The target is a RusA family crossover junction endodeoxyribonuclease from Corynebacterium, possibly a single domain of it: MNTITFRVHGIPATQGSKKHVGRGVMVEMNKKLPAWRKAIINTARAVAPKTPLDCPVSVETTIWVPRPKKPRFNVPATPGDLDKYLRAIGDGIEQAGIVKNDARITHWTATKHYATNTTPPGAHITITWKETQ

The starting binder is a nanobody (VHH): EVQLLESGGGEVQPGGSLRLSCAASGFSVSTVLMSWYRQAPGKQREWVSEITPAGVTAYAESVKGRFTISRDNAKNTLYLQMSSLRAEDTAVYYCAKVTLPPIPPPDIHWGQGTLVTVKP

Predicted complex (target, then binder):
């Protein structure tokens, strides 16, 4: 059992909220995604293996979203679908070279939480795999 | 035993500079996440900056461009260079050793703190 664990600081952003603007063109609507993807990639690149993992992997993540002053719930059951946060992380760890392709991810465990003053917005990310040939 | 001892705090005029130091013992600063936090009077302690074992840095938006985190591995010391200081930077500043288990929460060991006062 091998693991890589790291945390990313920044405002988590969803990926895949696209708008069809005609002629078959789709644009990403989340303006916060580029900064978030850059933060993921910078941190992940620093812990990536020499060769991207080309085997089944599991990813466990906790996503810390900014807390509003008067939240409706004690957890962020709010706009920003959890699976779209995972898409940003999957693409980010692929682009950083941790995994060869995010299709290698066969298991996700994921939670959204509100950030606190001591746990700022960001993500805690753990990648696990059993063996490398 | 893990120990963190902050120093370098004091009074400074707005626009001034200070360098905080955190002498660490019981572990190597190059092997774990090291962070700075601060707590203003009557407020909760908040994250300021972090440096990874690989040297990747991150900053709270309120201090980005004004504060620089660094370390000296030979002296086992973490630094926070603060410039363009403002009244809202007045706080007790804490050094922290952060250990990331596979599943949160992080394990945080706090220093004793050093006071920074920016006189209006």
């Amino acid at each position: 059992m091998n693991t890589i664990t790291f945390r990313v600081h920044g405002i988590p952003a969803t990926q895949g909220s696209k708008k069809h603007v005609g002629r078959g063109v789709m644009v990403e609507m989340n303006k916060k995604l580029p900064a978030w993807r850059k933060a993921i990639i910078n941190t992940a690149r620093a812990v990536a293996p020499k060769t991207p993992l080309d085997c089944p992997v599991s990813v466990e993540t906790t996503i810390w979203v900014p807390r509003p002053k008067k939240p409706r719930f004690n957890v962020p059951a709010t706009p920003g679908d959890l699976d779209k946060y995972l898409r940003a992380i999957g693409d980010g760890i692929e682009q950083a070279g941790i995994v060869k392709n995010d299709a290698r991810i066969t298991h996700w465990t994921a939670t959204k939480h509100y950030a606190t003053n001591t746990t700022p917005p960001g993500a805690h990310i753990t990648i696990t795999w059993k063996e490398t040939q | 035993e893990v120990q963190l001892l902050e120093s370098g705090g004091g009074e400074v005029q707005p626009g001034g500079s200070l360098r905080l130091s955190c002498a660490a013992s019981g572990f190597s600063v190059s092997t774990v996440l090291m962070s700075w936090y601060r707590q203003a009077p009557g407020k909760q302690r908040e994250w300021v900056s972090e440096i990874t074992p690989a040297g990747v840095t991150a900053y709270a938006e309120s201090v980005k461009g004004r504060f620089t985190i660094s370390r000296d591995n030979a002296k086992n010391t973490l630094y926070l260079q603060m410039s363009s200081l403002r009244a809202e930077d007045t706080a007790v500043y804490y050094c922290a050793k952060v250990t990331l288990p596979p599943i949160p929460p992080p394990d945080i060991h706090w220093g004793q703190g050093t006071l920074v006062t920016v006189k209006p």

The site is a face of the target's beta strands, with an adjoining loop at residues 117 to 120. The binder's framework residues Tyr37, Gln44 and Trp47 meet that loop. Its CDR2 faces target Arg7 and His9, and its proline-rich CDR3 lies across the strands bearing target Glu60, Trp64 and His124. Numbering is sequential along each chain and follows no antibody scheme.

All structures and all effects of edits are inferred from computational predictions, and none is measured.

## Variant 1: position 50

Asparagine in place of the binder's Glu50 gives a large predicted loss against the starting design. This CDR2 glutamate forms a salt bridge with target Arg7 and both hydrogen bonds to and rests against target His9. Asparagine is shorter and neutral, so it probably cannot serve both partners. The variant has no reliably modelled binding position.

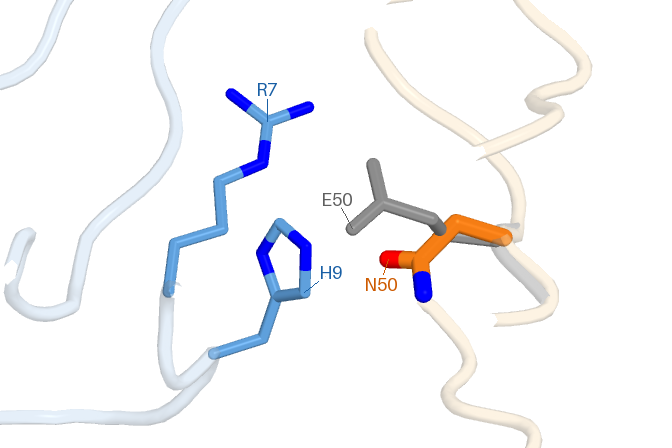
Asparagine (orange) in place of Glu50 (gray), overlaid on the earlier design's pose, with target Arg7 and His9 (blue). Only one of the repeated predictions is pictured each time, with dashes for its possible hydrogen bonds; some don't hold up in repeat predictions, and the text doesn't count them.

## Variant 2: position 104

With serine in place of Pro104 in CDR3, the design scores below the start. The proline ring lies against target Thr62, Trp64 and His124, whereas the small, polar serine finds no lasting partner. The loop gains a few contacts elsewhere but loses its backbone hydrogen bonds to target His124 and Thr126, suggesting a less favorable seating.

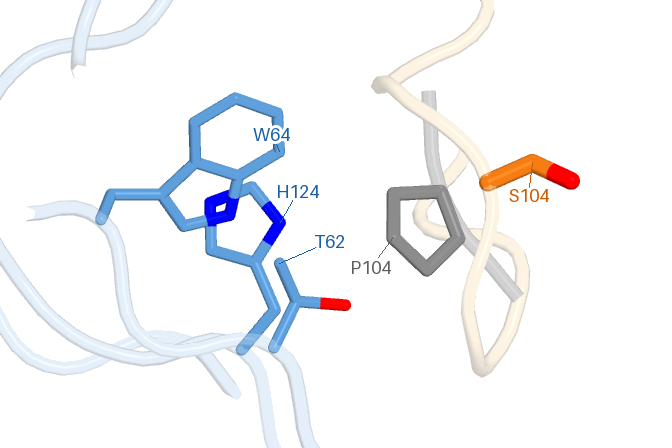
Serine in place of Pro104, with target Thr62, Trp64 and His124.

## Variant 3: position 100

Glutamate in place of Leu100 in CDR3 scores far below the start. Leucine fits against target Phe6, Arg7 and His124, and with glutamate the complex becomes too uncertain to assign contacts. Despite the nearby arginine, burying a carboxylate here probably costs more than charge pairing could return.

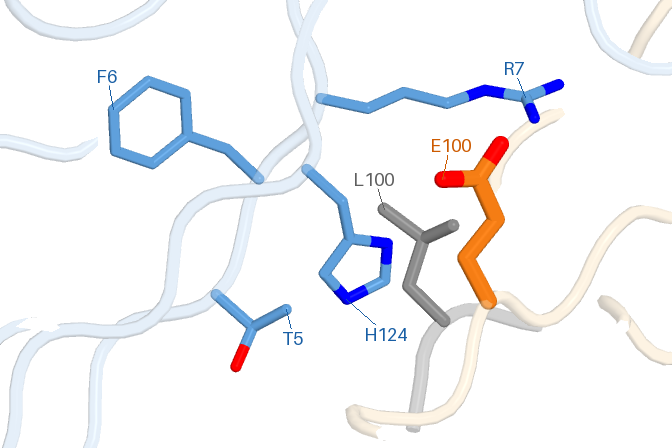
Glutamate in place of Leu100, overlaid on the earlier pose, with target Thr5, Phe6, Arg7 and His124.

## Variant 4: positions 50 and 106

Aspartate in place of Glu50, together with arginine in place of Pro106, brings a large predicted loss. No dependable arrangement emerges. Aspartate keeps the charge but may be too short to span target Arg7 and His9. In CDR3, Pro106 only grazes target Arg7, which an arginine could repel. Either edit may be responsible.

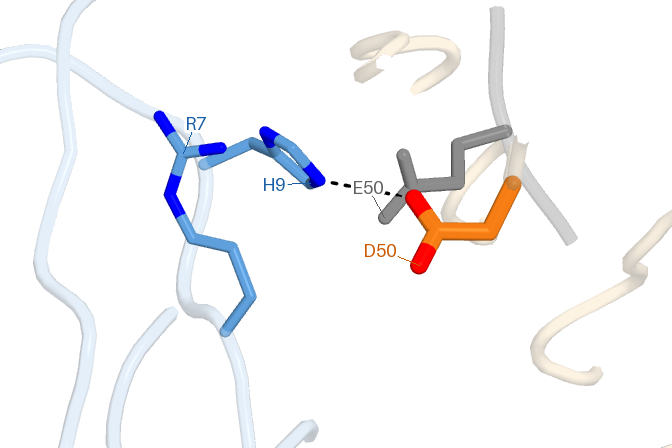
Aspartate in place of Glu50, with target Arg7 and His9.

## Variant 5: positions 103 and 104

Arginine in place of Ile103 and glycine in place of Pro104 yield a predicted gain over the start. Isoleucine's packing against target Glu60 gives way to a salt bridge, while glycine only brushes the patch that proline covered. Binder Leu100, Pro102 and Pro106 gain contacts with target Thr5, Glu60 and Thr119, respectively, although the backbone bonds to target His124 and Thr126 disappear.

The charge pair or a more flexible loop could explain the gain, and this variant cannot separate them. Both edits pass into the best design so far.

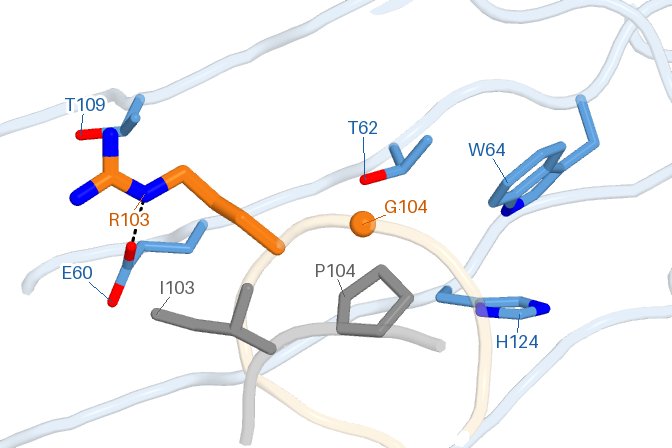
Arginine in place of Ile103 and glycine in place of Pro104, with target Glu60, Thr62, Trp64, Thr109 and His124.

## Variant 6: positions 35 and 106

With tryptophan in place of both Ser35 and Pro106, the variant falls far below the best design so far. Ser35 in CDR1 just reaches target Arg7, and Pro106 now rests on target Thr119 and His124. The variant cannot be placed with confidence, plausibly because one or both bulky rings crowd the interface.

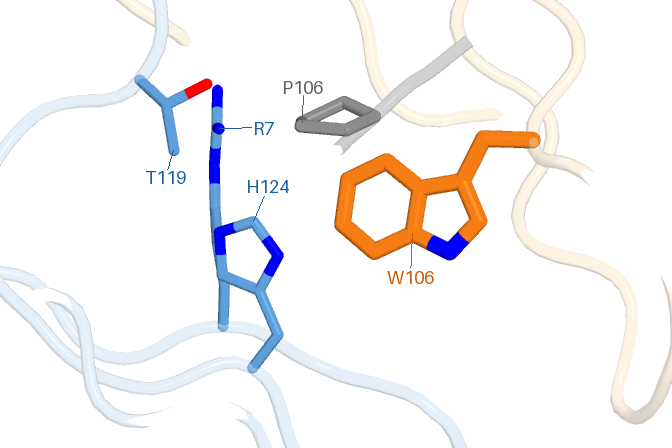
Tryptophan in place of Pro106, overlaid on the earlier pose, with target Arg7, Thr119 and His124.

## Variant 7: positions 103 and 108

Proline in place of Arg103 and asparagine in place of Ile108 produce a large predicted loss. Proline cannot keep the salt bridge to target Glu60 and restricts an already stiff CDR3. Ile108 makes only glancing contact with target Thr118 but might support the loop's shape. Without a trustworthy model of the complex, the cause remains open.

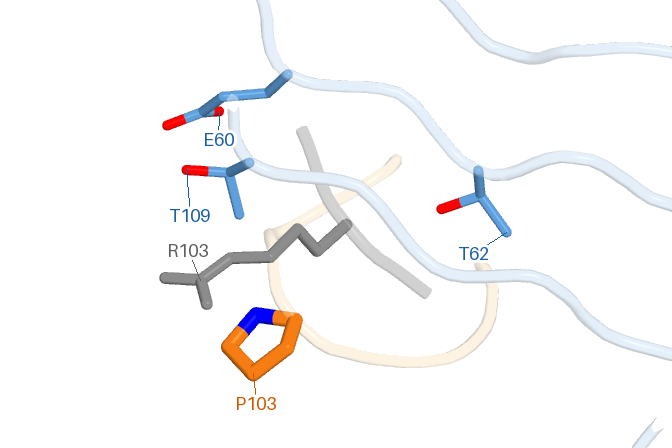
Proline in place of Arg103, with target Glu60, Thr62 and Thr109.

## Variant 8: position 50

Leucine in place of Glu50 scores far below the best design so far. Leucine offers similar bulk but can form neither the salt bridge to target Arg7 nor the hydrogen bond to target His9, and the binder's placement again becomes uncertain. Together with the asparagine result, this suggests that the position needs the carboxylate.

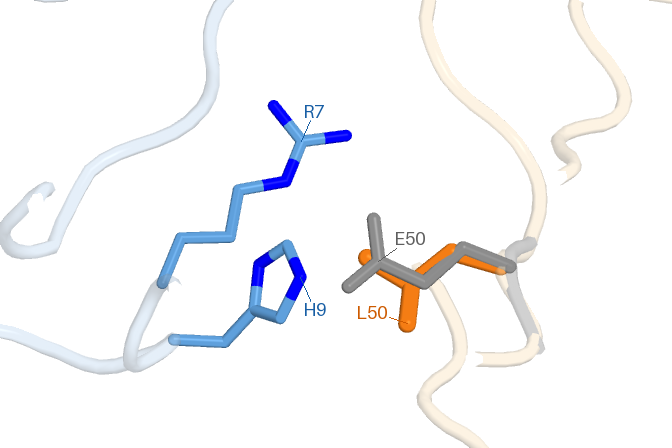
Leucine in place of Glu50, overlaid on the earlier pose, with target Arg7 and His9.

## Variant 9: positions 100 and 105

Combining isoleucine in place of Leu100 with methionine in place of Pro105 leads to a large predicted loss. Isoleucine stays on target Arg7 but trades target Thr5 and Phe6 for His124. Methionine keeps proline's contact with target Trp64 and adds His113. Elsewhere, binder Arg103 loses its salt bridge and binder Leu33 leaves target Arg7. Branching nearer the backbone, or removing a proline, may reshape CDR3 at the expense of these contacts.

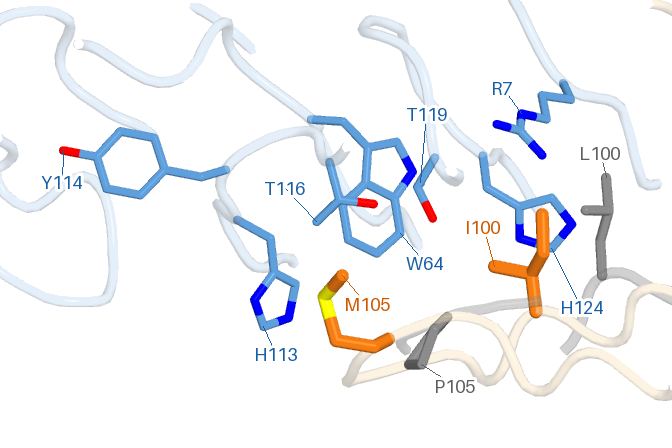
Isoleucine in place of Leu100 and methionine in place of Pro105, with target residues including Arg7, Trp64, His113 and His124.

## Variant 10: position 103

Isoleucine in place of Arg103, a return to the starting residue, scores above the best design so far and is kept. The salt bridge goes, and isoleucine instead settles against target Glu60, Thr61 and Thr109. Binder Leu100 regains target His124, and the backbone of binder Gly104 hydrogen bonds to target Thr62.

Compact packing appears to suit this threonine-rich patch better than a charge pair. The design now differs from the start only by Gly104, which isolates that edit as favorable.

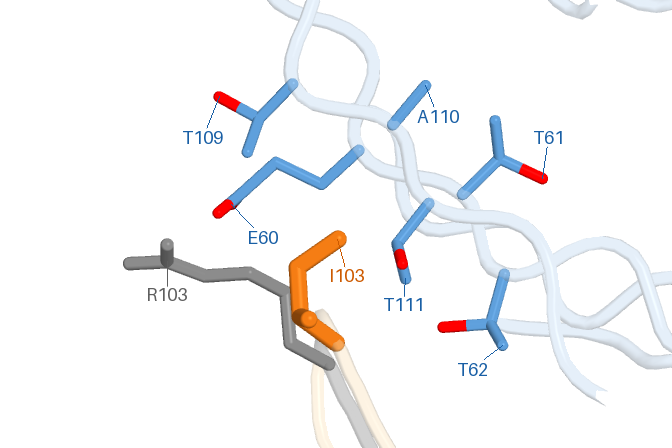
Isoleucine in place of Arg103, with target Glu60, Thr61, Thr62, Thr109, Ala110 and Thr111.

## Variant 11: position 100

Tyrosine in place of Leu100 results in a predicted loss. Leucine touches target Thr5, Phe6, Arg7 and His124, whereas tyrosine keeps only Arg7 and His124 and hydrogen bonds to the arginine. Binder Glu50 loses its salt bridge to that arginine, and binder Leu33 loses contact with it too. The new hydrogen bond seems to come at the price of more valuable interactions.

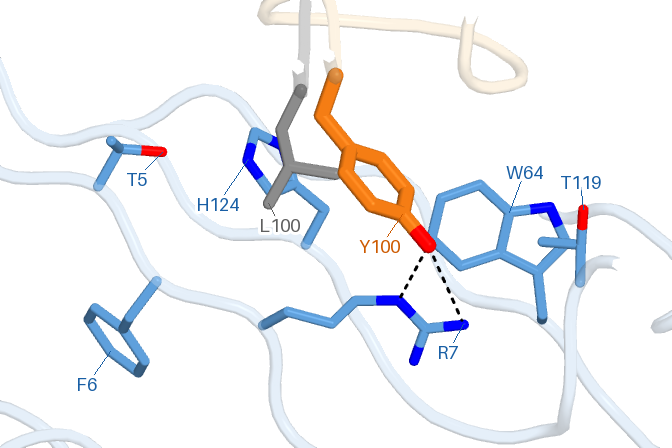
Tyrosine in place of Leu100, with target Thr5, Phe6, Arg7, Trp64, Thr119 and His124.

## Variant 12: positions 100 and 105

Phenylalanine in place of Leu100, paired with alanine in place of Pro105, scores below the best design so far. The aromatic ring retains target Arg7 and His124 but reaches Trp64 and Thr119 instead of Thr5 and Phe6. Alanine hardly reaches target Trp64, where proline rested, and binder Pro106 leaves target His124. Both redirected bulk and thinner packing may contribute.

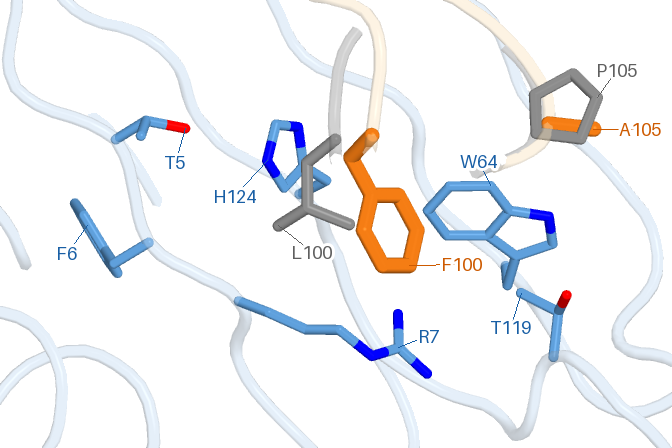
Phenylalanine in place of Leu100 and alanine in place of Pro105, with target Thr5, Phe6, Arg7, Trp64, Thr119 and His124.

## Variant 13: positions 33 and 102

For phenylalanine in place of Leu33 and aspartate in place of Pro102, the predicted loss is large. In CDR1, phenylalanine lies against target Arg7 as leucine does. In CDR3, proline contacts target Glu60 and Thr126, and aspartate puts a negative charge beside that glutamate. Repulsion is a likely cause, although the larger residue at 33 cannot be excluded.

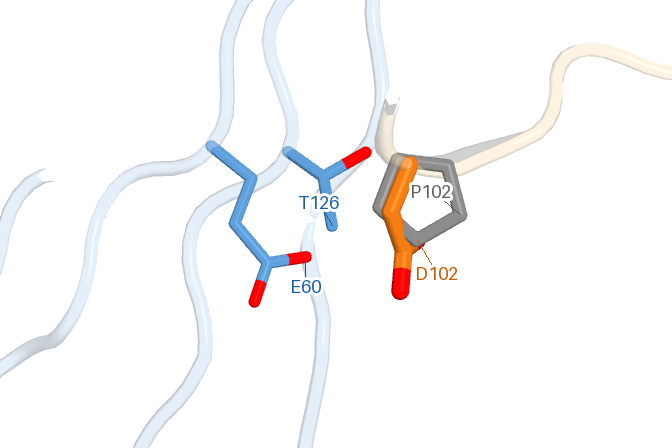
Aspartate in place of Pro102, with target Glu60 and Thr126.

## Variant 14: position 52

Glutamine in place of Thr52 gives a predicted gain and is carried forward. This CDR2 threonine has no consistent target contact. The longer glutamine lies along target Arg7 and hydrogen bonds to its backbone, which presumably avoids competing with binder Glu50 for the charged group.

In CDR3, the backbones of Pro101 and Gly104 gain hydrogen bonds to target His124 and Pro106 meets target Trp64, while Leu100 leaves target Phe6. Part of the benefit may therefore arise away from the edit.

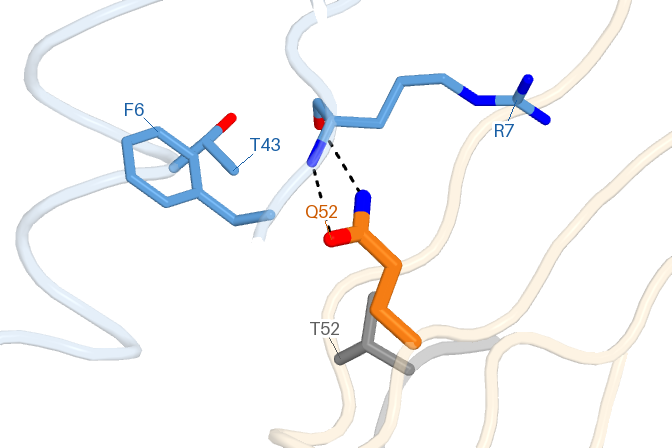
Glutamine in place of Thr52, with target Phe6, Arg7 and Thr43.

## Variant 15: position 104

Tryptophan in place of Gly104 scores far below the best design so far. Glycine's backbone hydrogen bonds to target Thr62 and His124 are replaced by packing against target Trp64, Thr111 and His113. Binder Ile103 also loses target Glu60 and Thr61. The large side chain probably prevents the loop from lying close to the strands.

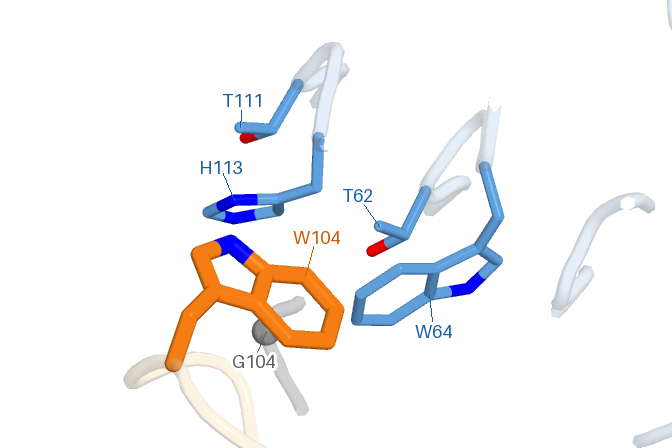
Tryptophan in place of Gly104, with target Thr62, Trp64, Thr111 and His113.

## Variant 16: positions 52 and 101

Glycine in place of Gln52 and asparagine in place of Pro101 together bring a predicted loss. Neither new residue holds a target contact, so glutamine's interactions with target Arg7 and proline's backbone bond to target His124 vanish. Binder Gly104 loses its bond to that histidine as well. Lost reach in CDR2 and a looser CDR3 are both plausible causes.

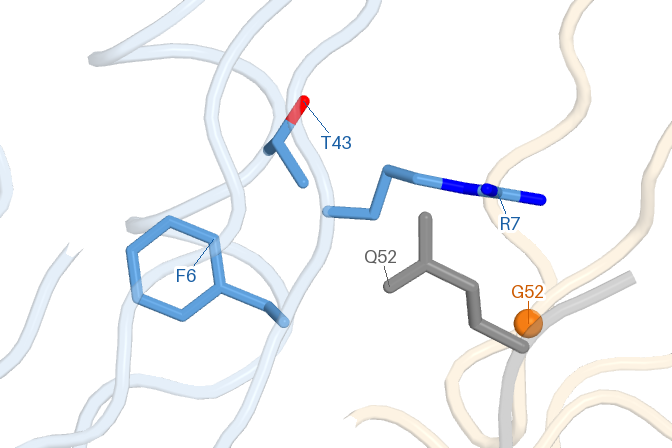
Glycine in place of Gln52, with target Phe6, Arg7 and Thr43.

## Variant 17: positions 33 and 101

With isoleucine in place of Leu33 and arginine in place of Pro101, the variant scores about level with the best design so far, and neither edit is kept. Isoleucine preserves the packing against target Arg7, while arginine only skims target Thr126. The backbone bonds from binder positions 101 and 104 to target His124 are among the contacts lost, and binder Leu100 regains target Phe6. The contacts do not clearly explain the even result.

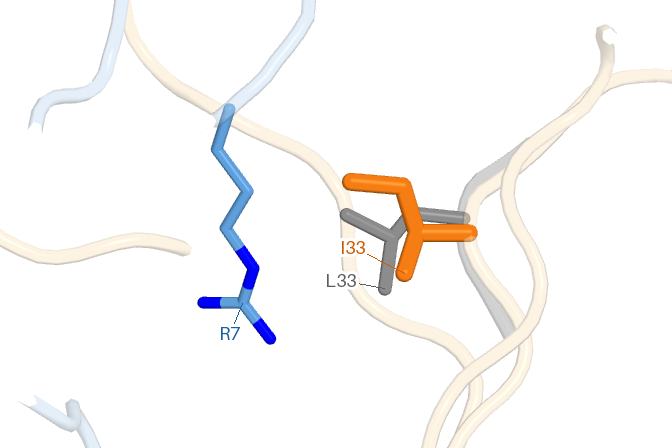
Isoleucine in place of Leu33, with target Arg7.

## The best design overall

Variant 14 ranks highest, with this sequence: EVQLLESGGGEVQPGGSLRLSCAASGFSVSTVLMSWYRQAPGKQREWVSEIQPAGVTAYAESVKGRFTISRDNAKNTLYLQMSSLRAEDTAVYYCAKVTLPPIGPPDIHWGQGTLVTVKP

It carries glutamine in place of Thr52 and glycine in place of Pro104. It scores far above the start, and its interface is predicted with confidence.

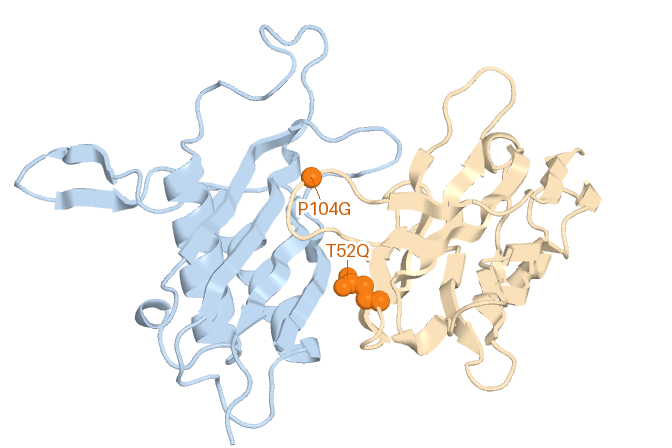
The whole final complex, with the target in pale blue, the binder in pale orange and the changed residues Gln52 and Gly104 as orange spheres.

## What the target wants from a binder

The predictions favor a binder that surrounds target Arg7 and His9. Glutamate at binder position 50 supplies charge and reach, glutamine at 52 bonds to the target backbone, and aliphatic residues at 33 and 100 flank the arginine. Every variant that replaces Glu50 or Leu100 scores lower, although some carry a second edit. Binder Tyr37, Gln44 and Trp47 hold the target loop in the model, but alternatives there are untested.

Across the strands, the predictions favor a close-lying CDR3. Isoleucine at 103 fits the patch around target Thr61 and Thr109, and glycine at 104 allows backbone bonds to target Thr62 and His124. Prolines at 102, 105 and 106 add packing, though they are replaced only in paired edits, and position 101 appears more tolerant.

The clearest choices to avoid are a neutral residue at 50, glutamate or tyrosine at 100, and serine or tryptophan at 104. With less certainty, the predictions also disfavor a shorter acid at 50, bulky residues at 35 or 106, and a negative charge at 102 beside target Glu60.